# A helical minibinder against an Alteromonadales acetyltransferase

This site on an Alteromonadales acetyltransferase posed a mixed chemical problem. Aromatic rings lay beside exposed backbone groups and long, charged side chains, so a binder had to cover nonpolar surface while accommodating polar groups that would otherwise face water. All structures and binding outcomes here were predicted from modeled complexes, not measured.

Target sequence: MSFTKHYQAPNITDFMAIRNKVGWQNPAQSVVAKSLENSLFHICIEIDNTLVGYGRVVGDGAMYFYLLDIVVDPDFQSAGIGKSLMQEIERYLSKQITPGATVGLLAAHGKEAFYQQFGYQPRTGEPLGLGMCKFI

Starting binder, 64 residues: NNLTRAERVKILNDAISAVQAKEDAAEAELEKYPEGDPIAIRLEAEIEGYQARLTELYQELRKQ

A model of the two together, with the target as the first chain:
Amino acid sequence: MSFTKHYQAPNITDFMAIRNKVGWQNPAQSVVAKSLENSLFHICIEIDNTLVGYGRVVGDGAMYFYLLDIVVDPDFQSAGIGKSLMQEIERYLSKQITPGATVGLLAAHGKEAFYQQFGYQPRTGEPLGLGMCKFI
Amino acid sequence: NNLTRAERVKILNDAISAVQAKEDAAEAELEKYPEGDPIAIRLEAEIEGYQARLTELYQELRKQ
């Protein structure tokens, strides 16, 4: 079974469904549509026209980039899809990043080592402070 | 232009795939040569060209 890759925004219903499948809640569809529209880069991985992996980059395209919604359909885990998503994101970033740019993410619980393979380091509070977030 | 949005998106995705394949092949070939070898220098320049082309294609796809 082979998969295909697409770089436009995913079908919104499919995007919401894969998030739901991994236990993530979705806001109203209009909010999701706005969020997808404001992305810098999408990577969609499909098998037989079914979305099985997704990831995206948001940011200003210059100094600050943030990785979001790195998700693999649980029924297709262990097929290297997560690695493929990150490889595509890193390929995109390789030409966007100049010295001084920052790429950030918040790892899902237990996925920190996965991202470290690609050079991402957790902020431990020394010498730089911890990451901060607020849920509304 | 007479192309639909769906046709433009397909053309761009196909082009991205084609350029990625060329970059991957050049990266694999580059690994066979030491840094500073004239062949390695040529391959590095080719890879930079492919990466620049991919950036253009990703940006064009975003506009669709």

The binder presented two helices to the target. Each variant was built on the best design so far, called the reference, and compared with it. All swaps were in the binder.

## The Y7–Q8 loop and the R91 helix

Introducing N13V into the binder sharply decreased its predicted affinity. N13, on binder helix 1, had rested against target H6 and hydrogen-bonded to Q8 and the backbone of Y7. A valine side chain cannot form such bonds, which may explain why the variant had no reliable docking position.

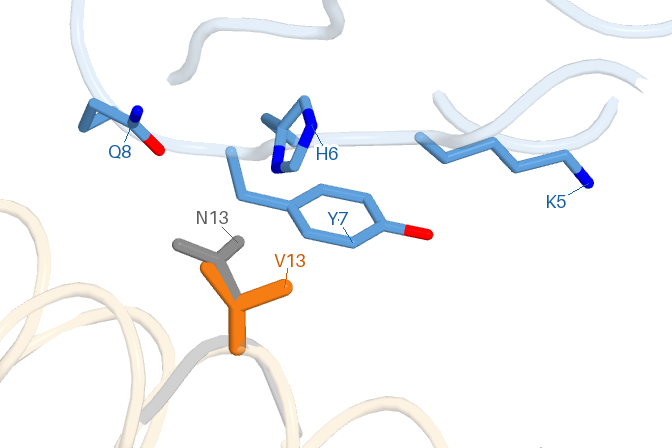
N13V overlaid on the earlier pose, with the old side chain gray, the new one orange, and target K5, H6, Y7 and Q8 blue. Each close-up shows one of several predicted models, with close polar atoms joined by dashes; a bond that most other predictions lack is treated as absent in the text.

Put simply, V9I was predicted to make the binder stick about as tightly as before. Valine and isoleucine both lay against target Q8 from helix 1, and the extra carbon found no new partner. The swap was not kept.

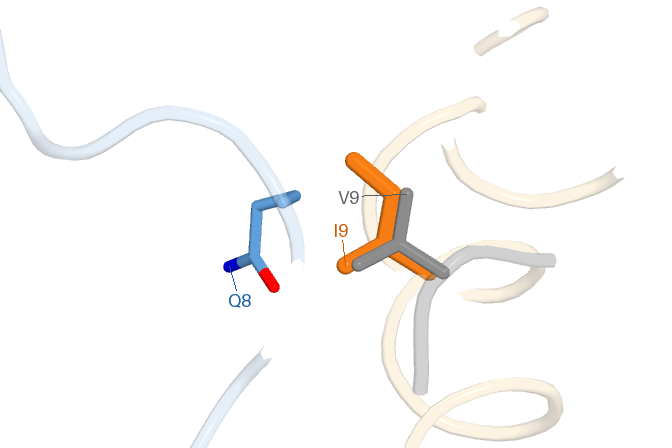
V9I beside target Q8.

Were the binder to take on L54K, the expected result would be a large loss of binding. L54, on binder helix 2, had leaned on target R91, whereas the lysine variant lacked a well-defined placement. Replacing a nonpolar neighbor of arginine with another positive charge probably caused repulsion.

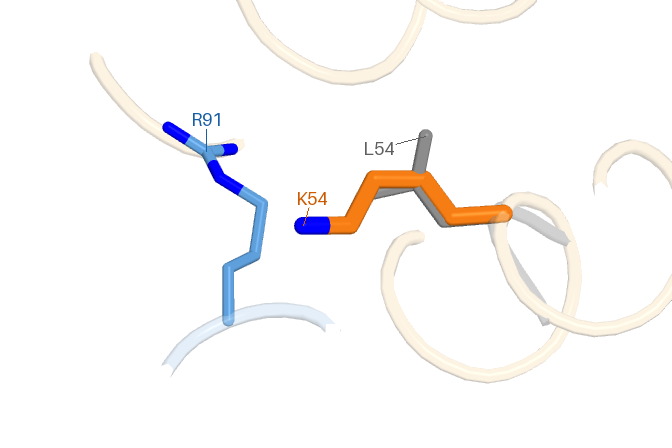
L54K overlaid on the earlier pose, next to target R91.

With I11M+E48Q+T55S, the binder appeared in the model to bind about as tightly. Binder position 11 made no lasting contact with either side chain, and position 48 still only grazed target K95. Binder S55 settled against K95 and hydrogen-bonded to target Q96, which threonine had merely brushed. These added contacts brought no net benefit, and the starting design remained the reference.

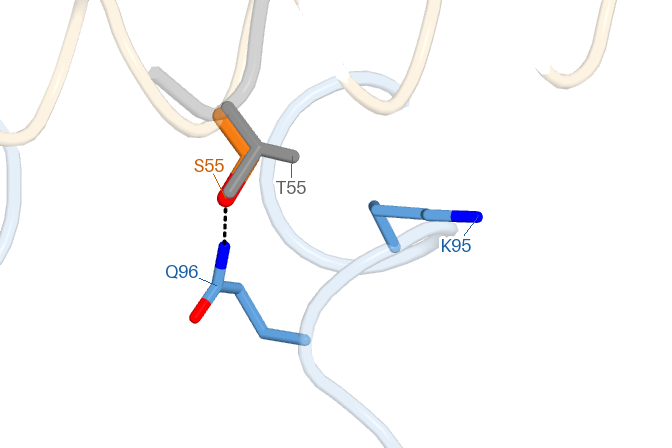
T55S with target K95 and Q96.

## The loop and its neighboring strands

Given N13R+Q59M+R62K, the binder was predicted to bind far less readily. In the reference, binder N13 had bonded to the target loop, Q59 had skimmed target Q96, and R62 had touched target L40 while hydrogen-bonding to the S39 backbone. No dependable complex emerged. Arginine may have been too long for position 13, though its effect could not be separated from the other swaps.

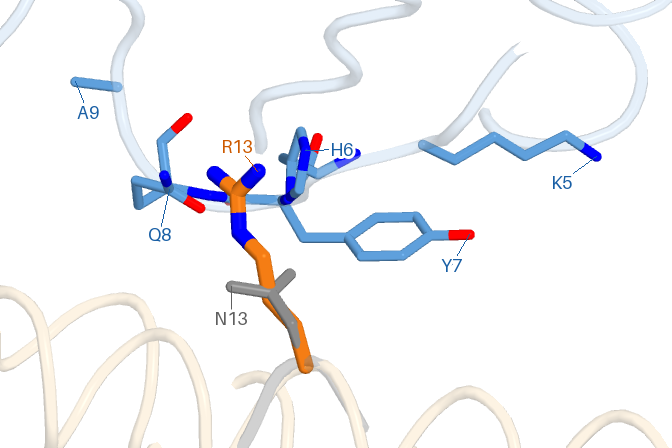
N13R overlaid on the earlier pose, among target K5, H6, Y7, Q8 and A9.

Introducing N13L+Q59A+R62M greatly decreased the computed affinity and left the binder's placement uncertain. Leucine is close to asparagine in size but lacks the amide that had bonded to target Y7 and Q8. That loss was a plausible cause, given N13V, although methionine at binder position 62 also removed the group that had reached the target's S39 backbone.

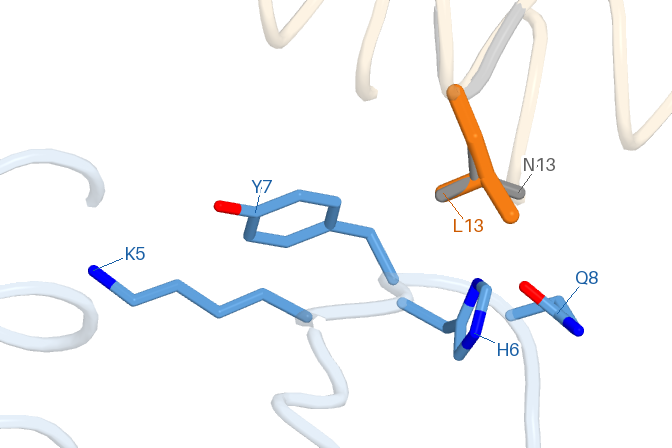
N13L overlaid on the earlier pose, near target K5, H6, Y7 and Q8.

In plain terms, L61R made the modeled binder stick much less tightly. L61, near the end of binder helix 2, had covered target Y7 and Q8. With arginine, no convincing arrangement was found, suggesting that a long, charged side chain fitted poorly against this part of the loop.

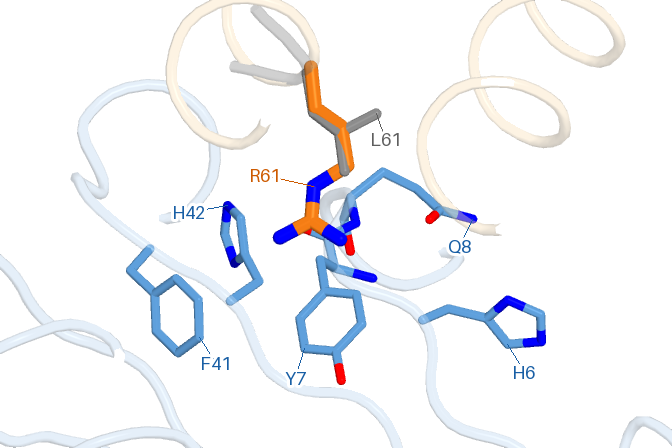
L61R overlaid on the earlier pose, with target H6, Y7, Q8, F41 and H42.

## Around the ring of target Y7

Were the binder to carry Q20L+E23D+Y58M, the predicted result would be a loss of binding. Binder Q20 had hydrogen-bonded to target Y7 and E88, E23 had formed a salt bridge with target R91, and Y58 had nestled among target Y7, F41 and Y92. The swaps removed an amide, shortened an acid and took away an aromatic ring. Any of these could have mattered, and the complex was too uncertain to distinguish them.

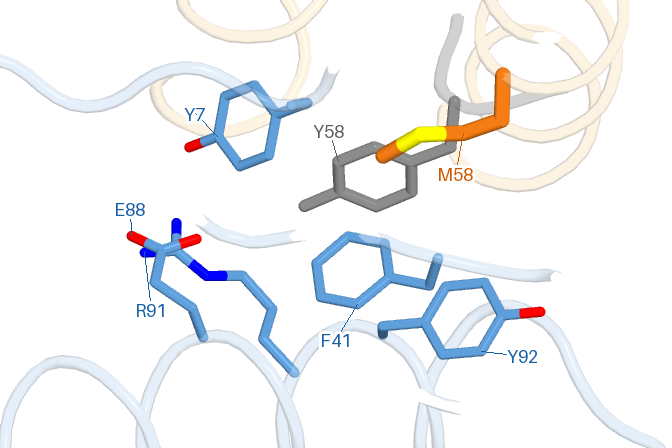
Y58M with target Y7, F41, E88, R91 and Y92.

With Q20D, the binder appeared to bind far less tightly in the prediction and had no settled position. Aspartate is shorter than glutamine and negatively charged. It probably could not reproduce the hydrogen bonds to target Y7 and E88, and E88 may have repelled it despite the nearby positive charge of R91.

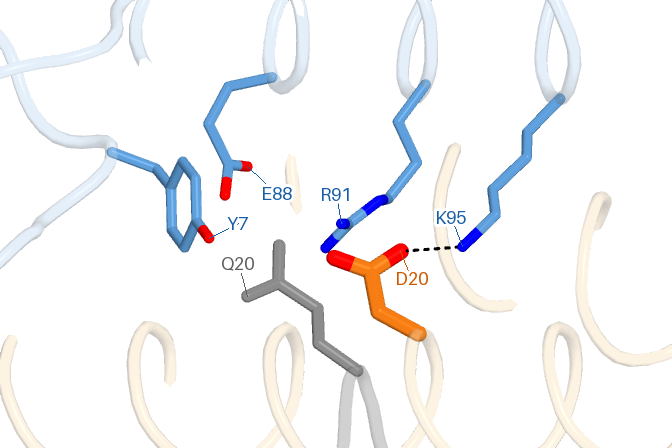
Q20D among target Y7, E88, R91 and K95.

Carrying L61V, the binder was expected to bind the target more readily. Valine touched target Y7 and Q8 just as leucine had, so the contacts alone did not explain the gain. A compact nonpolar side chain may have sat more comfortably against the loop. This variant became the reference.

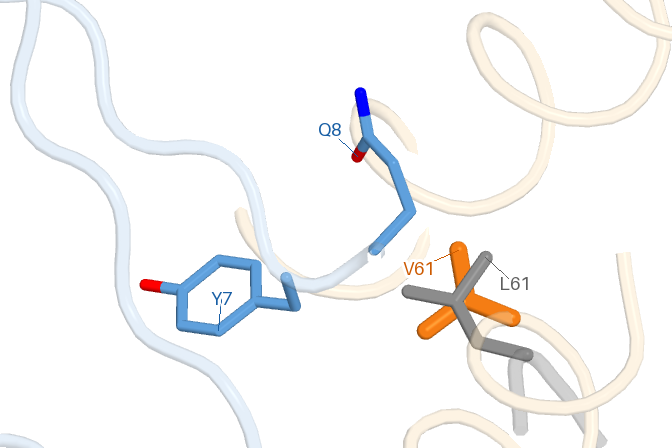
L61V beside target Y7 and Q8.

## The S39–L40 edge

Introducing R62Y into the binder markedly decreased its predicted affinity. In the new reference, binder R62 lay against target L40 and hydrogen-bonded to that residue's backbone. The tyrosine variant could not be placed reliably, perhaps because a rigid ring could not follow the path of the flexible arginine.

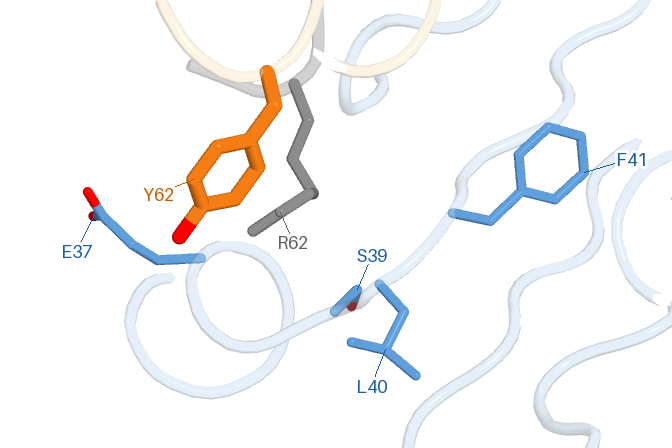
R62Y near target E37, S39, L40 and F41.

Simply put, R62L made the binder stick more tightly in the model. Leucine gave up the backbone hydrogen bond but fitted against target S39 and L40. The bond was apparently dispensable when a moderately sized aliphatic group could meet the target's leucine. R62L joined L61V in the reference.

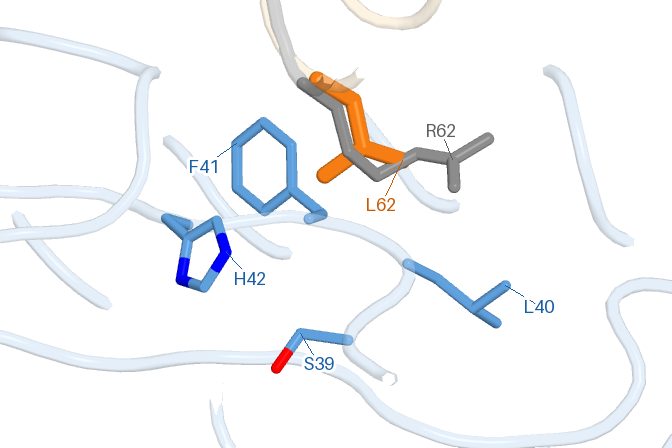
R62L with target S39, L40, F41 and H42.

## From the loop to the R91–K95 face

Were the binder to adopt V9L+N13S+T55Y, the computed result would be a severe loss of binding. Binder V9 had touched target Q8, N13 had bonded to target Y7 and Q8, and T55 had only skirted target K95 and Q96. The variant gave no trustworthy complex. Serine may have been too short to replace asparagine, but the added bulk at positions 9 and 55 could also have contributed.

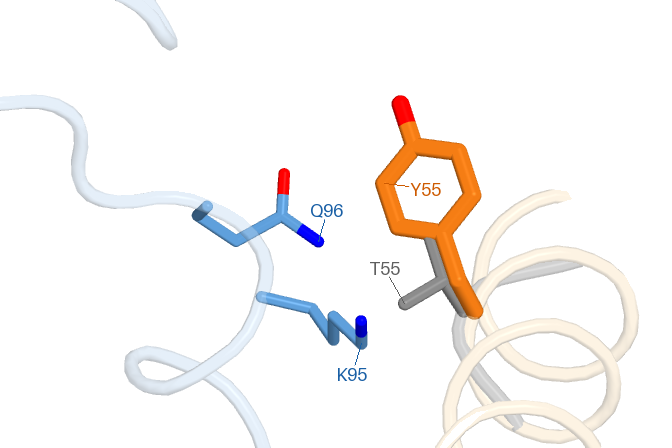
T55Y overlaid on the earlier pose, beside target K95 and Q96.

With Q20I+Q51L+E60L, the modeled binder appeared to hold the target more tightly. Binder I20 lost glutamine's hydrogen bonds to target Y7 and E88, instead resting on Y7 while keeping contact with R91. Binder L51 lay along target K95 as glutamine had, and position 60 remained without a steady partner. Nonpolar contact with the tyrosine ring and the hydrocarbon stems of arginine and lysine may have helped, but no swap could be credited alone. All three were carried forward.

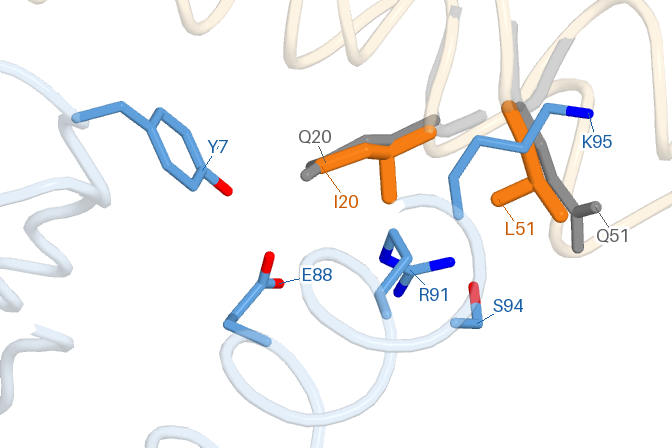
Q20I and Q51L with target Y7, E88, R91, S94 and K95.

## The surfaces at target L40 and Y7

Given L62F, the binder was predicted to bind much less readily. Binder L62 had contacted target L40, whereas phenylalanine met S39 and H42 and lost L40. Together with R62Y, this suggested that an aromatic ring was a poor shape for the position, even when hydrophobic.

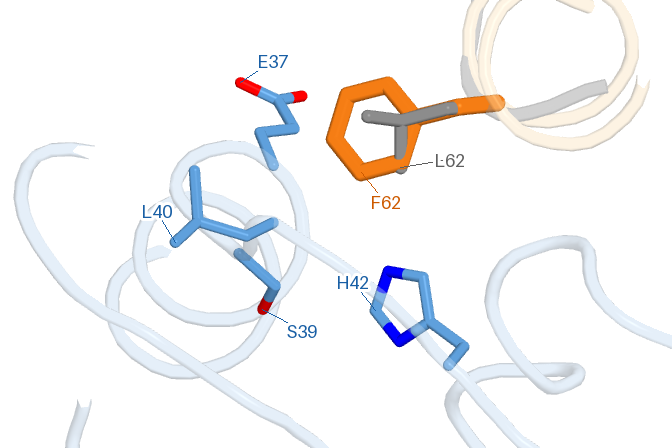
L62F near target E37, S39, L40 and H42.

Introducing I20L steeply decreased the expected affinity. Both isomers touched target Y7 and R91, so the contacts did not account for the drop. Isoleucine branches closer to the backbone and may have filled the space between those residues better. The earlier loss with Q20L+E23D+Y58M was compatible with this reading, though it had not isolated leucine.

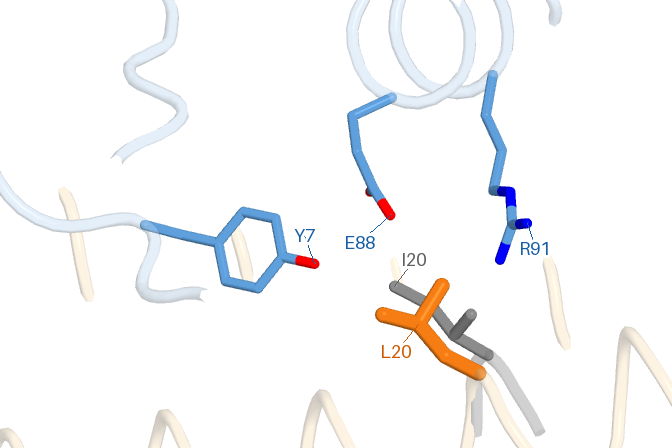
I20L with target Y7, E88 and R91.

## Around target H6 and K95

In short, N13H was predicted to make the binder stick far less tightly. Binder N13 had still been touching target H6 and bonding to Q8 and the Y7 backbone, and with histidine the docking became uncertain. Histidine can form hydrogen bonds too, so the loop seemed to require the size and geometry of asparagine as well as its polarity.

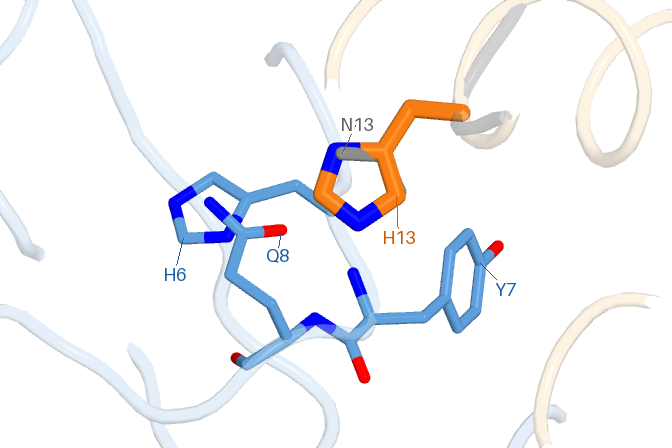
N13H overlaid on the earlier pose, beside target H6, Y7 and Q8.

Were the binder to take on E48Q+L51Y+V61A, the modeled result would be weaker binding. In this reference, binder E48 formed a salt bridge with target K95, which neutral Q48 scarcely reached. Binder Y51 kept leucine's contact with K95, while A61 retained target Y7 but lost Q8. Elsewhere, binder N13 gained a hydrogen bond to target H6, and binder I20 parted from Y7. The lost charge pair and thinner coverage of the loop were both plausible causes, and the swaps were not kept.

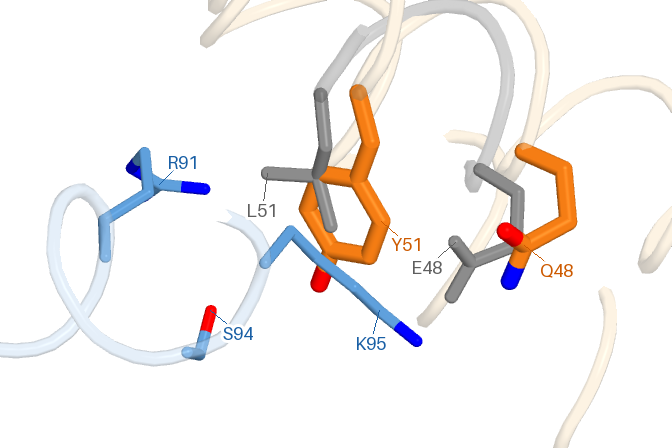
L51Y and E48Q with target R91, S94 and K95.

## The interface as a whole

The best design was the starting binder with Q20I+Q51L+E60L+L61V+R62L. It was predicted to bind far better than the start, and its interface was modeled with confidence.

Final sequence: NNLTRAERVKILNDAISAVIAKEDAAEAELEKYPEGDPIAIRLEAEIEGYLARLTELYQLVLKQ

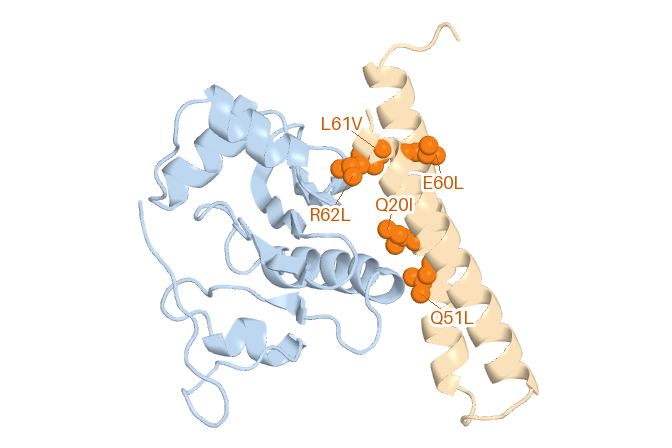
The whole final complex, with the target pale blue, the binder pale orange and the side chains that differ from the start as orange spheres.

The predictions favored a precise polar contact accompanied by well-fitted aliphatic side chains. Asparagine at binder position 13 bonded to the target's Y7–Q8 loop, valine at 61 covered the same loop, isoleucine at 20 spanned target Y7 and R91, and leucine at 62 met target L40. Binder V9, I16 and Y58 completed the cover over the loop and nearby rings, with isoleucine tolerated at 9.

Along the target's basic helix, the favored design combined acids with nonpolar neighbors: binder E23, D24 and L54 at target R91, and binder E48 and L51 at target K95. Of these, only L54 was probed alone.

The predictions argued against replacing binder N13, placing positive charge at 54 or 61, using aspartate or leucine at 20, or putting an aromatic ring at 62. At the nonpolar contacts they favored particular shapes, and hydrophobicity alone was not enough.